The target is a thioredoxin family protein from Bacteria candidate phyla.

Target sequence: MRDEPPGFRGRVTGLGEGAPGGESVVTKERFEQGLTLQQYVDKMTFNRERFVEALEEATIEPEDARVLERLAGTRRVLVISEDWCGTCLAHVPYVAKLIDGKPNIEMRLFPRDANPDLMDQYLKQGRYRSIPVFAFFDEHMNELARFLECRPS

Starting nanobody, numbered sequentially along the chain: EVQLLESGGGEVQPGGSLRLSCAASGFTFSDSSMSWYRQAPGKQREWVSTIYYFGSTIYAESVKGRFTISRDNAKNTLYLQMSSLRAEDTAVYYCAKDNYYDYDYPEGALSWGQGTLVTVKP

Folding the sequences together gives this model.
């Protein structure tokens, strides 16, 4: 039986309910193929100014900062996002701000439509290709938590 | 179905003010982040301002300090108060709603109104 790290359970304001990490098959090498935040912004063809303004104005709720403390082993955050996605524009800047100033945490972003191998590991309710996706990993690429888009209908 | 109906456009002198409204129906307004976009003749549609469902607001640099986005959830109405208007603000203004997105077509990421024309006379 493979040892699994303890999974996160809880809510992050703006992201909704988090779930324990799953059995992802994301290698460090695959993760490193993702875009840095600056590369993601540089490649945006839609909503770039909206994203940049959201990033600048993001204000982290104290309870959310404490949630990151409970994910103390986090070293890598995988994001699945698209520049045309309104909910991505609301939440990706927030997460980027949440981990800002944490030099031990690296974030990489993956457009959904170019990365089906990743998206298919994070289907909402096992069927929906809902974005944004945030997956939190330790330094060994054990998935500690995942947050799938869960806005009220 | 989502319906967004803009109003309040018109002609105004430079330095003047206008208030745009967007009447919304067909969805739970208070759960949605809402935006204004604009499109001047011959130019791409550009983002103007967003108000998130949780109340925070952001603005394009070109309108910061001159425009105020607001919402009235009881009336299902989005507003844009525009002041210190300039000739470069002349455009069709569109109300937009962020959609929950779980399909493969980007055109469904936002729902759009029909637009209201704002003309700032030279």
């Amino acid at each position: 039986m493979r040892d699994e790290p303890p999974g996160f359970r809880g809510r992050v304001t703006g992201l909704g309910e988090g779930a324990p990490g799953g059995e992802s098959v994301v290698t460090k090498e695959r993760f490193e193929q993702g875009l840095t935040l600056q590369q993601y912004v540089d490649k945006m063809t839609f909503n770039r100014e909206r994203f940049v303004e959201a990033l600048e104005e993001a204000t982290i709720e104290p309870e959310d900062a404490r949630v990151l403390e409970r994910l103390a082993g986090t070293r890598r955050v995988l994001v699945i996002s698209e520049d045309w996605c309104g909910t991505c524009l609301a939440h990706v800047p927030y997460v980027a701000k949440l981990i800002d100033g944490k030099p031990n945490i690296e974030m990489r972003l993956f457009p959904r439509d170019a990365n089906p191998d990743l998206m298919d590991q994070y289907l909402k309710q096992g069927r929906y290709r809902s974005i944004p996706v945030f997956a939190f990993f330790d330094e060994h690429m054990n998935e500690l938590a995942r947050f799938l888009e869960c806005r009220p209908s | 179905e989502v319906q967004l109906l803009e109003s309040g456009g018109g002609e105004v002198q430079p330095g003047g003010s206008l208030r745009l409204s967007c009447a919304a129906s067909g969805f739970t307004f208070s759960d949605s982040s809402m935006s204004w976009y604009r499109q001047a003749p011959g130019k791409q549609r550009e983002w103007v301002s967003t108000i998130y469902y949780f109340g925070s607001t952001i603005y394009a640099e070109s309108v910061k300090g001159r425009f105020t986005i607001s919402r009235d959830n009881a009336k299902n109405t989005l507003y844009l108060q525009m002041s210190s208007l300039r000739a470069e603000d002349t455009a069709v203004y569109y109300c937009a709603k962020d959609n929950y997105y779980d399909y493969d077509y980007p055109e469904g990421a936002l729902s759009w109104g029909q637009g209201t024309l704002v003309t700032v006379k030279p």

All structures and outcomes described here come from computation, and none has been measured by experiment.

The first step, F54M, replaces an aromatic ring in the binder's CDR2 with a flexible thioether side chain. F54 has no steady contact with the target in the starting design, which serves as the baseline. Against this baseline, F54M is predicted to leave the nanobody a far poorer binder. The variant cannot be placed on the target with confidence, and the starting contacts do not explain the loss. F54 is retained.

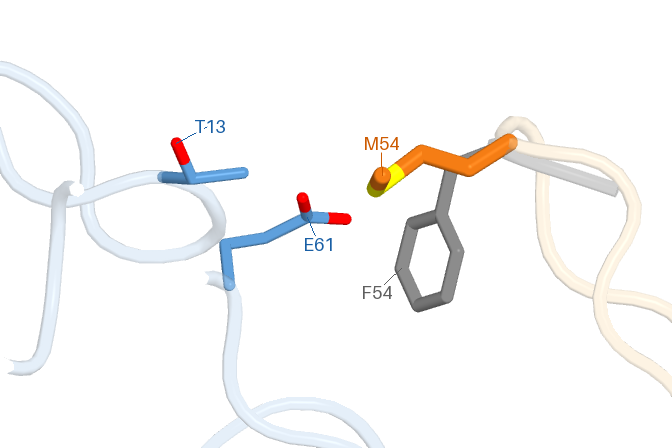
F54M overlaid on the baseline pose near target T13 and E61, with the old side chain in gray, the new one in orange and target residues in blue. Throughout, dashed lines are the polar contacts of just the one model drawn; the text counts only contacts that most of the models share.

The next step, D31E+Y53W+Y103W, enlarges one residue in each CDR. D31 in CDR1 hydrogen-bonds through its backbone to target R151, Y53 in CDR2 rests against the same arginine, and Y103 in CDR3 makes a backbone hydrogen bond to target R112. In the model, the combination seems to strongly disfavor complex formation, and it is dropped. No reliable binding mode emerges. The added bulk may be hard to accommodate, but the effect cannot be assigned to any one mutation.

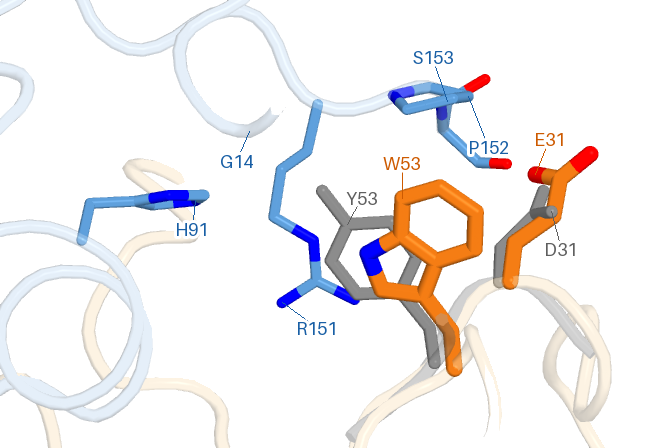
Y53W and D31E overlaid on the baseline pose, with target G14, H91, R151, P152 and S153.

D31Y changes the CDR1 position alone, putting a phenol on the residue whose backbone bonds to target R151. If it is applied, binding is expected to fall sharply. The variant has no well-defined position on the target. A backbone bond does not in itself require aspartate, so the cause may be the size of the ring or the loss of negative charge near the arginine. D31 stays.

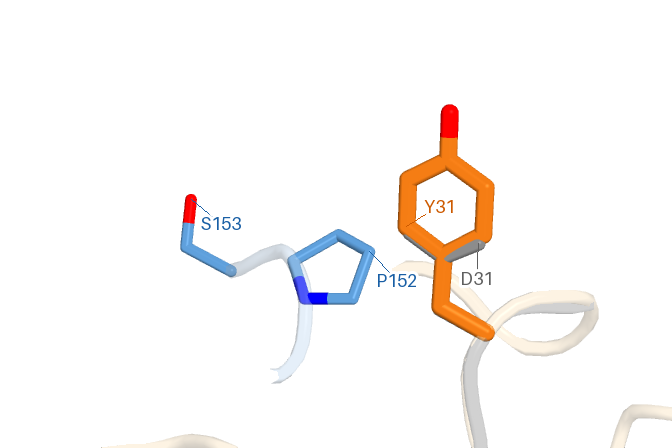
D31Y overlaid on the baseline pose beside target P152 and S153.

Y52R puts a long, positively charged side chain in CDR2, where tyrosine lies against target A90. Bearing this substitution, the nanobody is predicted to bind much less strongly, and the baseline stands. No dependable complex is obtained. A guanidinium group is probably a poor partner for the small nonpolar surface of an alanine, which offers nothing to repay the cost of stripping water from a charge.

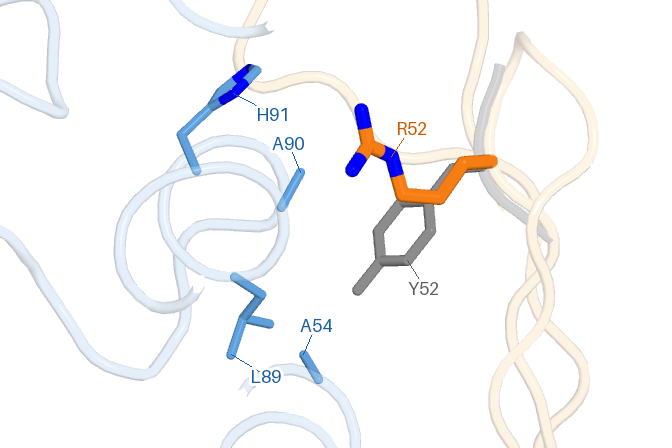
Y52R overlaid on the baseline pose among target A54, L89, A90 and H91.

Y100D exchanges a CDR3 aromatic for a short acid. The tyrosine hydrogen-bonds to target K124 and S130 and packs against target S130 and E149. By the calculation, Y100D likely favors complex formation, and it enters the baseline. D100 forms a salt bridge with target R151. Elsewhere, binder Y53 gains a hydrogen bond to target H91, and binder Y101 shifts its packing from target W84 to S153. The charge pair and these adjustments appear to be worth more than the contacts the tyrosine gives up.

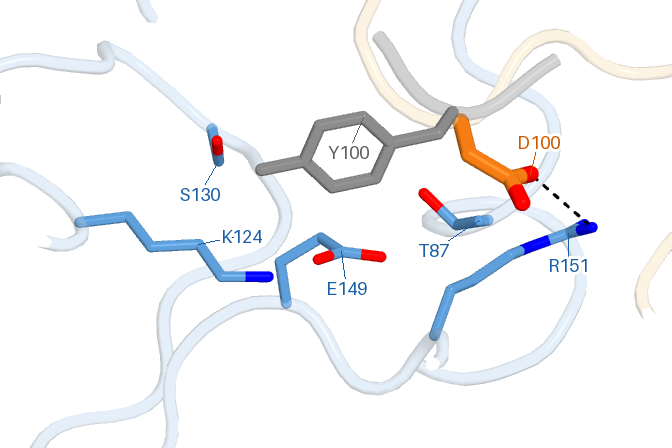
Y100D with target T87, K124, S130, E149 and R151.

Y59K+D102E+Y103E alters CDR2 and CDR3 together. In the new baseline, Y59 only grazes target E53, and neither D102 nor Y103 holds a steady contact. The binder bearing these mutations is predicted to outperform the baseline, and all three are carried forward. E102 makes a backbone hydrogen bond to target R112, E103 brushes that arginine, and K59 remains at the fringe of target E53, while binder Y101 loses its packing on target S153. Better charge matching is a plausible reason, with an added acid near an arginine and a lysine near a glutamate, but the individual contributions are unresolved.

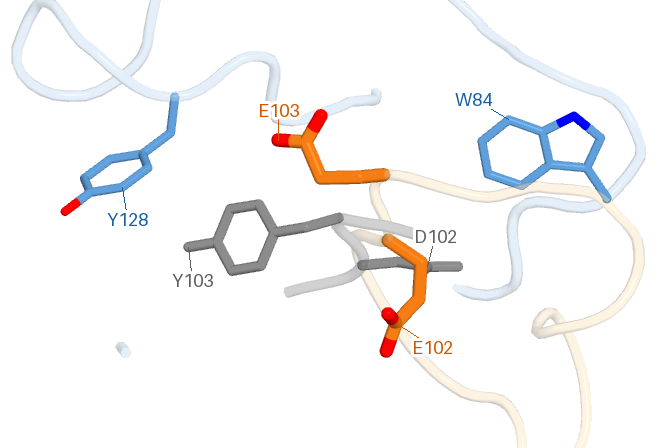
D102E and Y103E with target W84 and Y128.

S33D adds an acid in CDR1, at a serine with no lasting target contact. Compared with the baseline, it is predicted to make a poorer binder, so S33 is kept. D33 does form a salt bridge with target R151, and binder Y53 picks up packing on target P152, but the backbone hydrogen bond from binder E61 to target E49 is lost. Because binder D100 already pairs with that arginine, a second carboxylate may add more repulsion and desolvation cost than attraction.

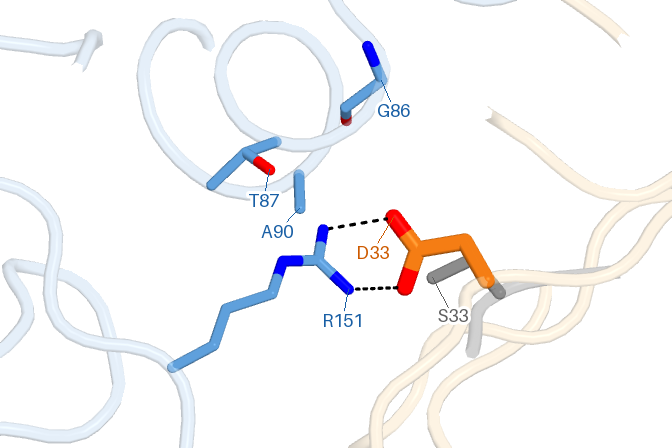
S33D with target G86, T87, A90 and R151.

D98P places proline near the start of CDR3, where aspartate forms a salt bridge with target R50 and sits against target G86. Relative to the baseline, the modelled mutation seems to weigh heavily against complex formation, and it is discarded. The variant yields no trustworthy bound structure. Loss of the charge pair is a likely cause, and proline may also distort the loop by restricting its backbone.

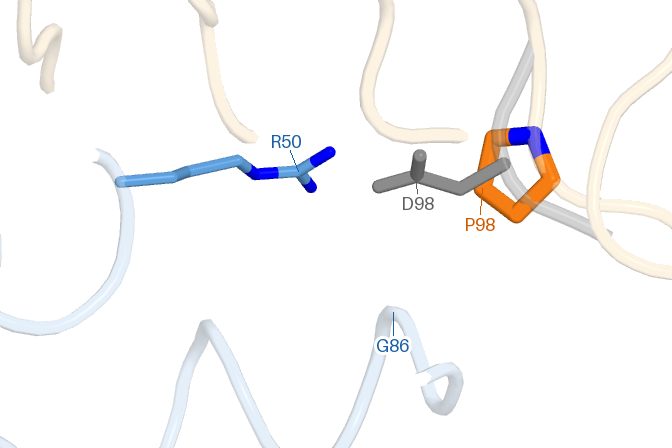
D98P overlaid on the baseline pose beside target R50 and G86.

Y53I substitutes a branched aliphatic side chain for the CDR2 tyrosine that hydrogen-bonds to target H91 and lies against target R151. With this mutation applied, predicted binding goes down steeply, and Y53 remains. The binding geometry becomes uncertain. Isoleucine has neither a hydroxyl for the histidine nor a flat face for the arginine, which suggests that hydrophobicity alone is insufficient here.

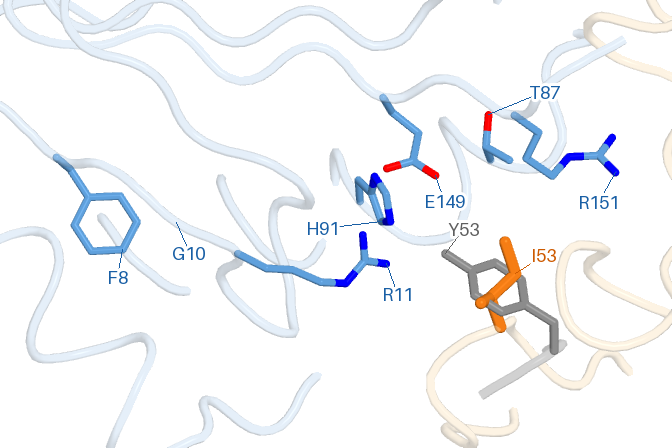
Y53I with target F8, G10, R11, T87, H91, E149 and R151.

I58A trims a CDR2 side chain that spans target R50, E53, A54 and E57 along one face of a helix. Carrying alanine, the nanobody is computed to bind less strongly, and the mutation is not kept. A58 reaches only target E53. A methyl group presumably leaves uncovered much of the helical surface that isoleucine buries, including the nonpolar stems of the charged residues.

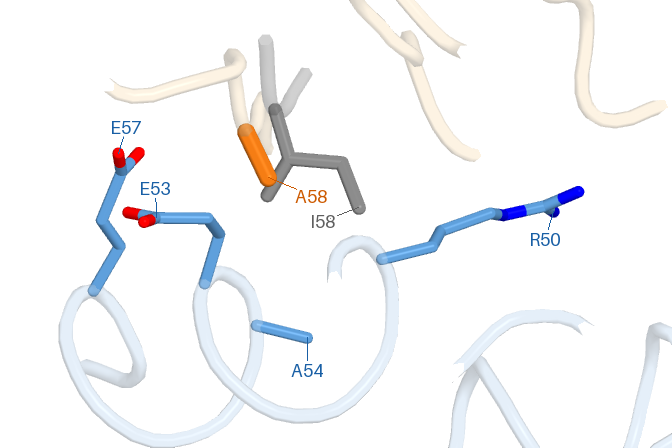
I58A with target R50, E53, A54 and E57.

Y52R+F54L+D100Y changes two CDR2 aromatics and a CDR3 acid. In the current baseline, Y52 hydrogen-bonds to the backbone of target L89 and packs against target A90, and F54 now rests on target R11 and A90. D100 has a hydrogen bond to target T87 as well as its salt bridge to target R151. According to the model, the set likely disfavors complex formation by a wide margin, and the baseline is unchanged. No credible pose results. This agrees with the earlier steps at positions 52 and 100, but says little about F54L itself.

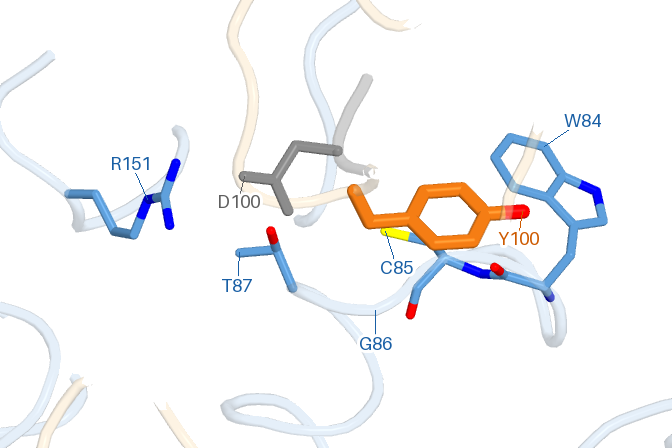
D100Y overlaid on the baseline pose, with target W84, C85, G86, T87 and R151.

S32A+Y53M+F54L removes a CDR1 hydroxyl and two CDR2 rings. S32 makes only glancing contact with target R151, Y53 engages target H91 and R151, and F54 covers target R11 and A90. The resulting binder is predicted to fall far short of the baseline and is set aside. Its position on the target cannot be established. No single mutation can be blamed, although the result fits the earlier losses on removing either ring.

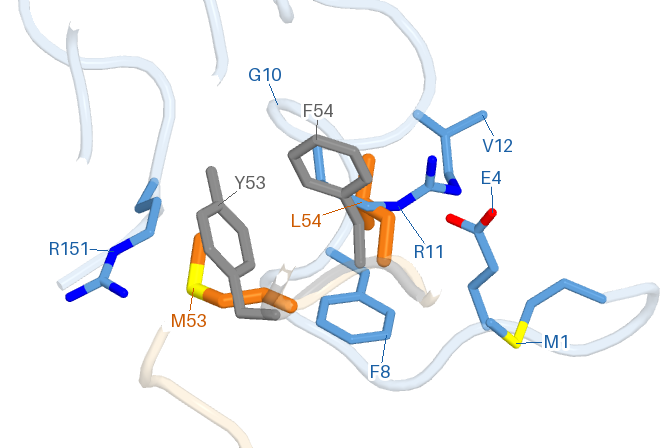
F54L and Y53M overlaid on the baseline pose, with target residues including F8, G10, R11 and R151.

Y52F removes just the hydroxyl from the CDR2 tyrosine that bonds to the backbone of target L89 and contacts target A90. Against the baseline, it is predicted to give a better binder, and it is adopted. F52 packs against target A54, L89 and A90. Binder S35 gains a hydrogen bond to target R50, while binder E61 loses its backbone bond to target E49. This nonpolar patch appears to suit a plain ring better than a phenol, and far better than the arginine tried earlier.

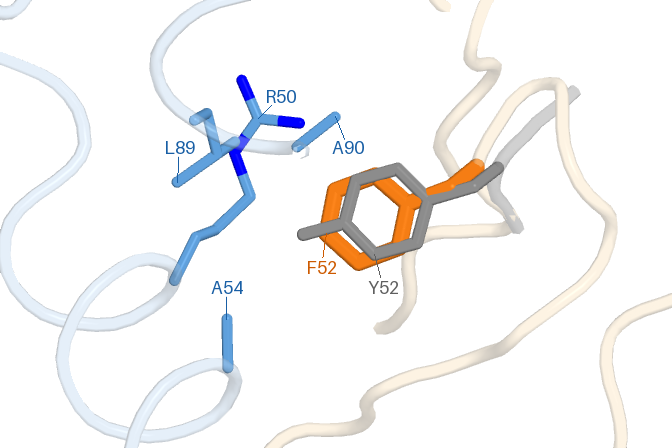
Y52F with target R50, A54, L89 and A90.

E107F turns a CDR3 acid with no stable target contact into an aromatic residue. In the prediction, it seems to leave complex formation essentially unaffected. F107 also finds no steady partner, probably because the position lies outside the interface. The baseline keeps E107.

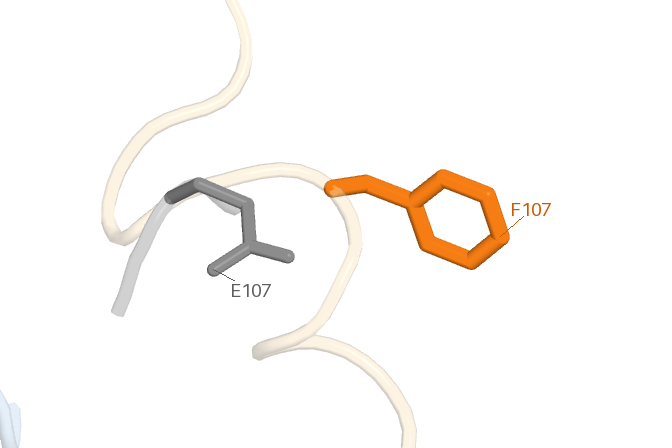
E107F, with the baseline binder overlaid on the variant's pose and no target residue close enough to be drawn.

S56Y enlarges a CDR2 serine that just reaches target R11. If it is applied, binding is expected to stay about flat. Y56 hydrogen-bonds to the backbone of target E57 and A58 and packs against that glutamate. The new contacts bring no clear benefit, perhaps because bonds at the rim of an interface largely replace bonds to water. S56 is retained.

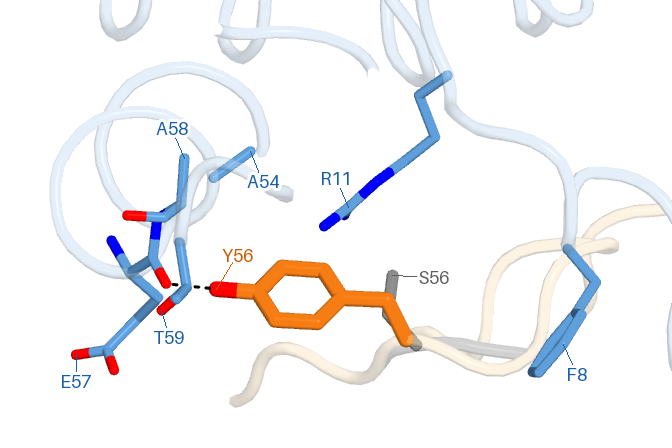
S56Y with target F8, R11, A54, E57, A58 and T59.

K59V replaces the CDR2 lysine introduced earlier, which only skims target E53. With valine, the nanobody is predicted to bind with about the same strength, and K59 stays. V59 touches the glutamate just as lightly. The positive charge therefore seems dispensable, which weakens the case for a lysine–glutamate attraction in the earlier triple mutation.

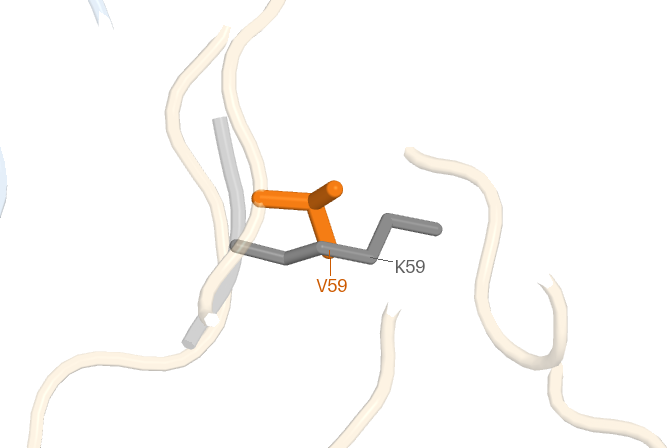
K59V, with no target residue close enough to be drawn.

D98S puts a small neutral side chain in place of the CDR3 aspartate that pairs with target R50 and packs against target G86. As modelled, D98S likely disfavors complex formation severely, and D98 is kept. S98 has no salt bridge and scarcely meets the glycine. Since serine lacks the backbone restrictions of proline, the missing carboxylate is the simplest explanation for both results at this position.

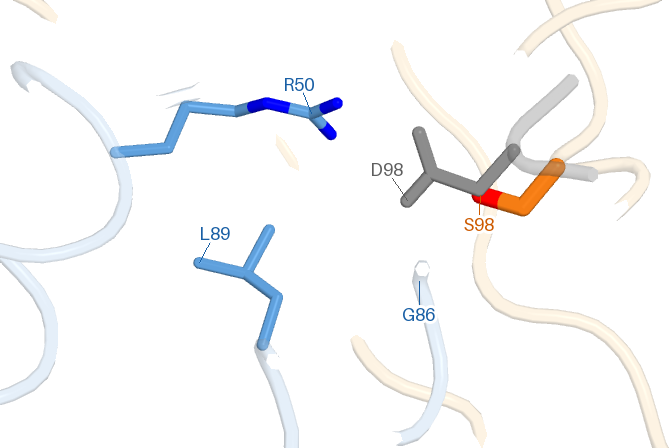
D98S with target R50, G86 and L89.

D104L swaps another CDR3 aspartate for a hydrophobic residue. D104 pairs with target R129 in the starting design but has no persistent contact in the baseline. The binder bearing D104L is predicted to perform like the baseline, and the mutation is not carried forward. L104 is equally unengaged, and binder A109 loses its packing on target W84 at no evident cost. This part of the loop appears to contribute little.

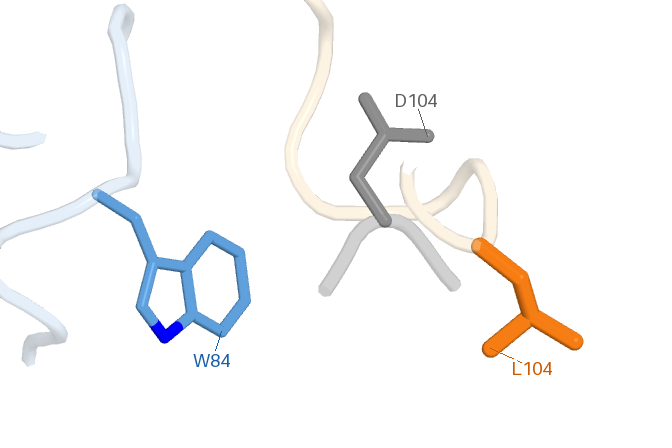
D104L with target W84.

The best design overall is Y52F+Y59K+Y100D+D102E+Y103E. It is predicted to bind far better than the starting nanobody, and its interface is modelled with confidence.

Final sequence: EVQLLESGGGEVQPGGSLRLSCAASGFTFSDSSMSWYRQAPGKQREWVSTIFYFGSTIKAESVKGRFTISRDNAKNTLYLQMSSLRAEDTAVYYCAKDNDYEEDYPEGALSWGQGTLVTVKP

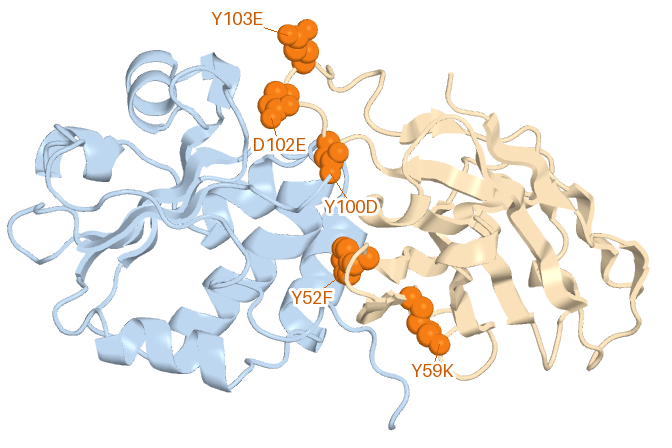
The whole final complex, with the target in pale blue, the binder in pale orange and the side chains that differ from the start as orange spheres.

For this target, the predictions favor a binder that gives each of two arginines an acidic partner. Binder D98 pairs with target R50, which also hydrogen-bonds to binder S35, Y37 and T50. Binder D100 pairs with target R151 and bonds to target T87.

In CDR2, the predictions favor rings and nonpolar bulk: phenylalanine at 52 for target A54, L89 and A90, tyrosine at 53 for target H91 and R151, phenylalanine at 54 for target R11 and A90, and isoleucine over alanine at 58 for the helix face. Aspartate is preferred to tyrosine at binder position 31. Binder E102, which contacts target R112 and S130, is favored as part of a group of mutations, while the framework contacts of binder W47 and K64 remain untested.

The changes to avoid, on these predictions, are removing the acid at binder position 98 or 100, adding another beside target R151 at binder position 33, putting arginine against the nonpolar patch, and replacing the rings at 52 to 54 with nonaromatic side chains. Binder positions 56, 59, 104 and 107 accept the single mutations tried but gain nothing from them.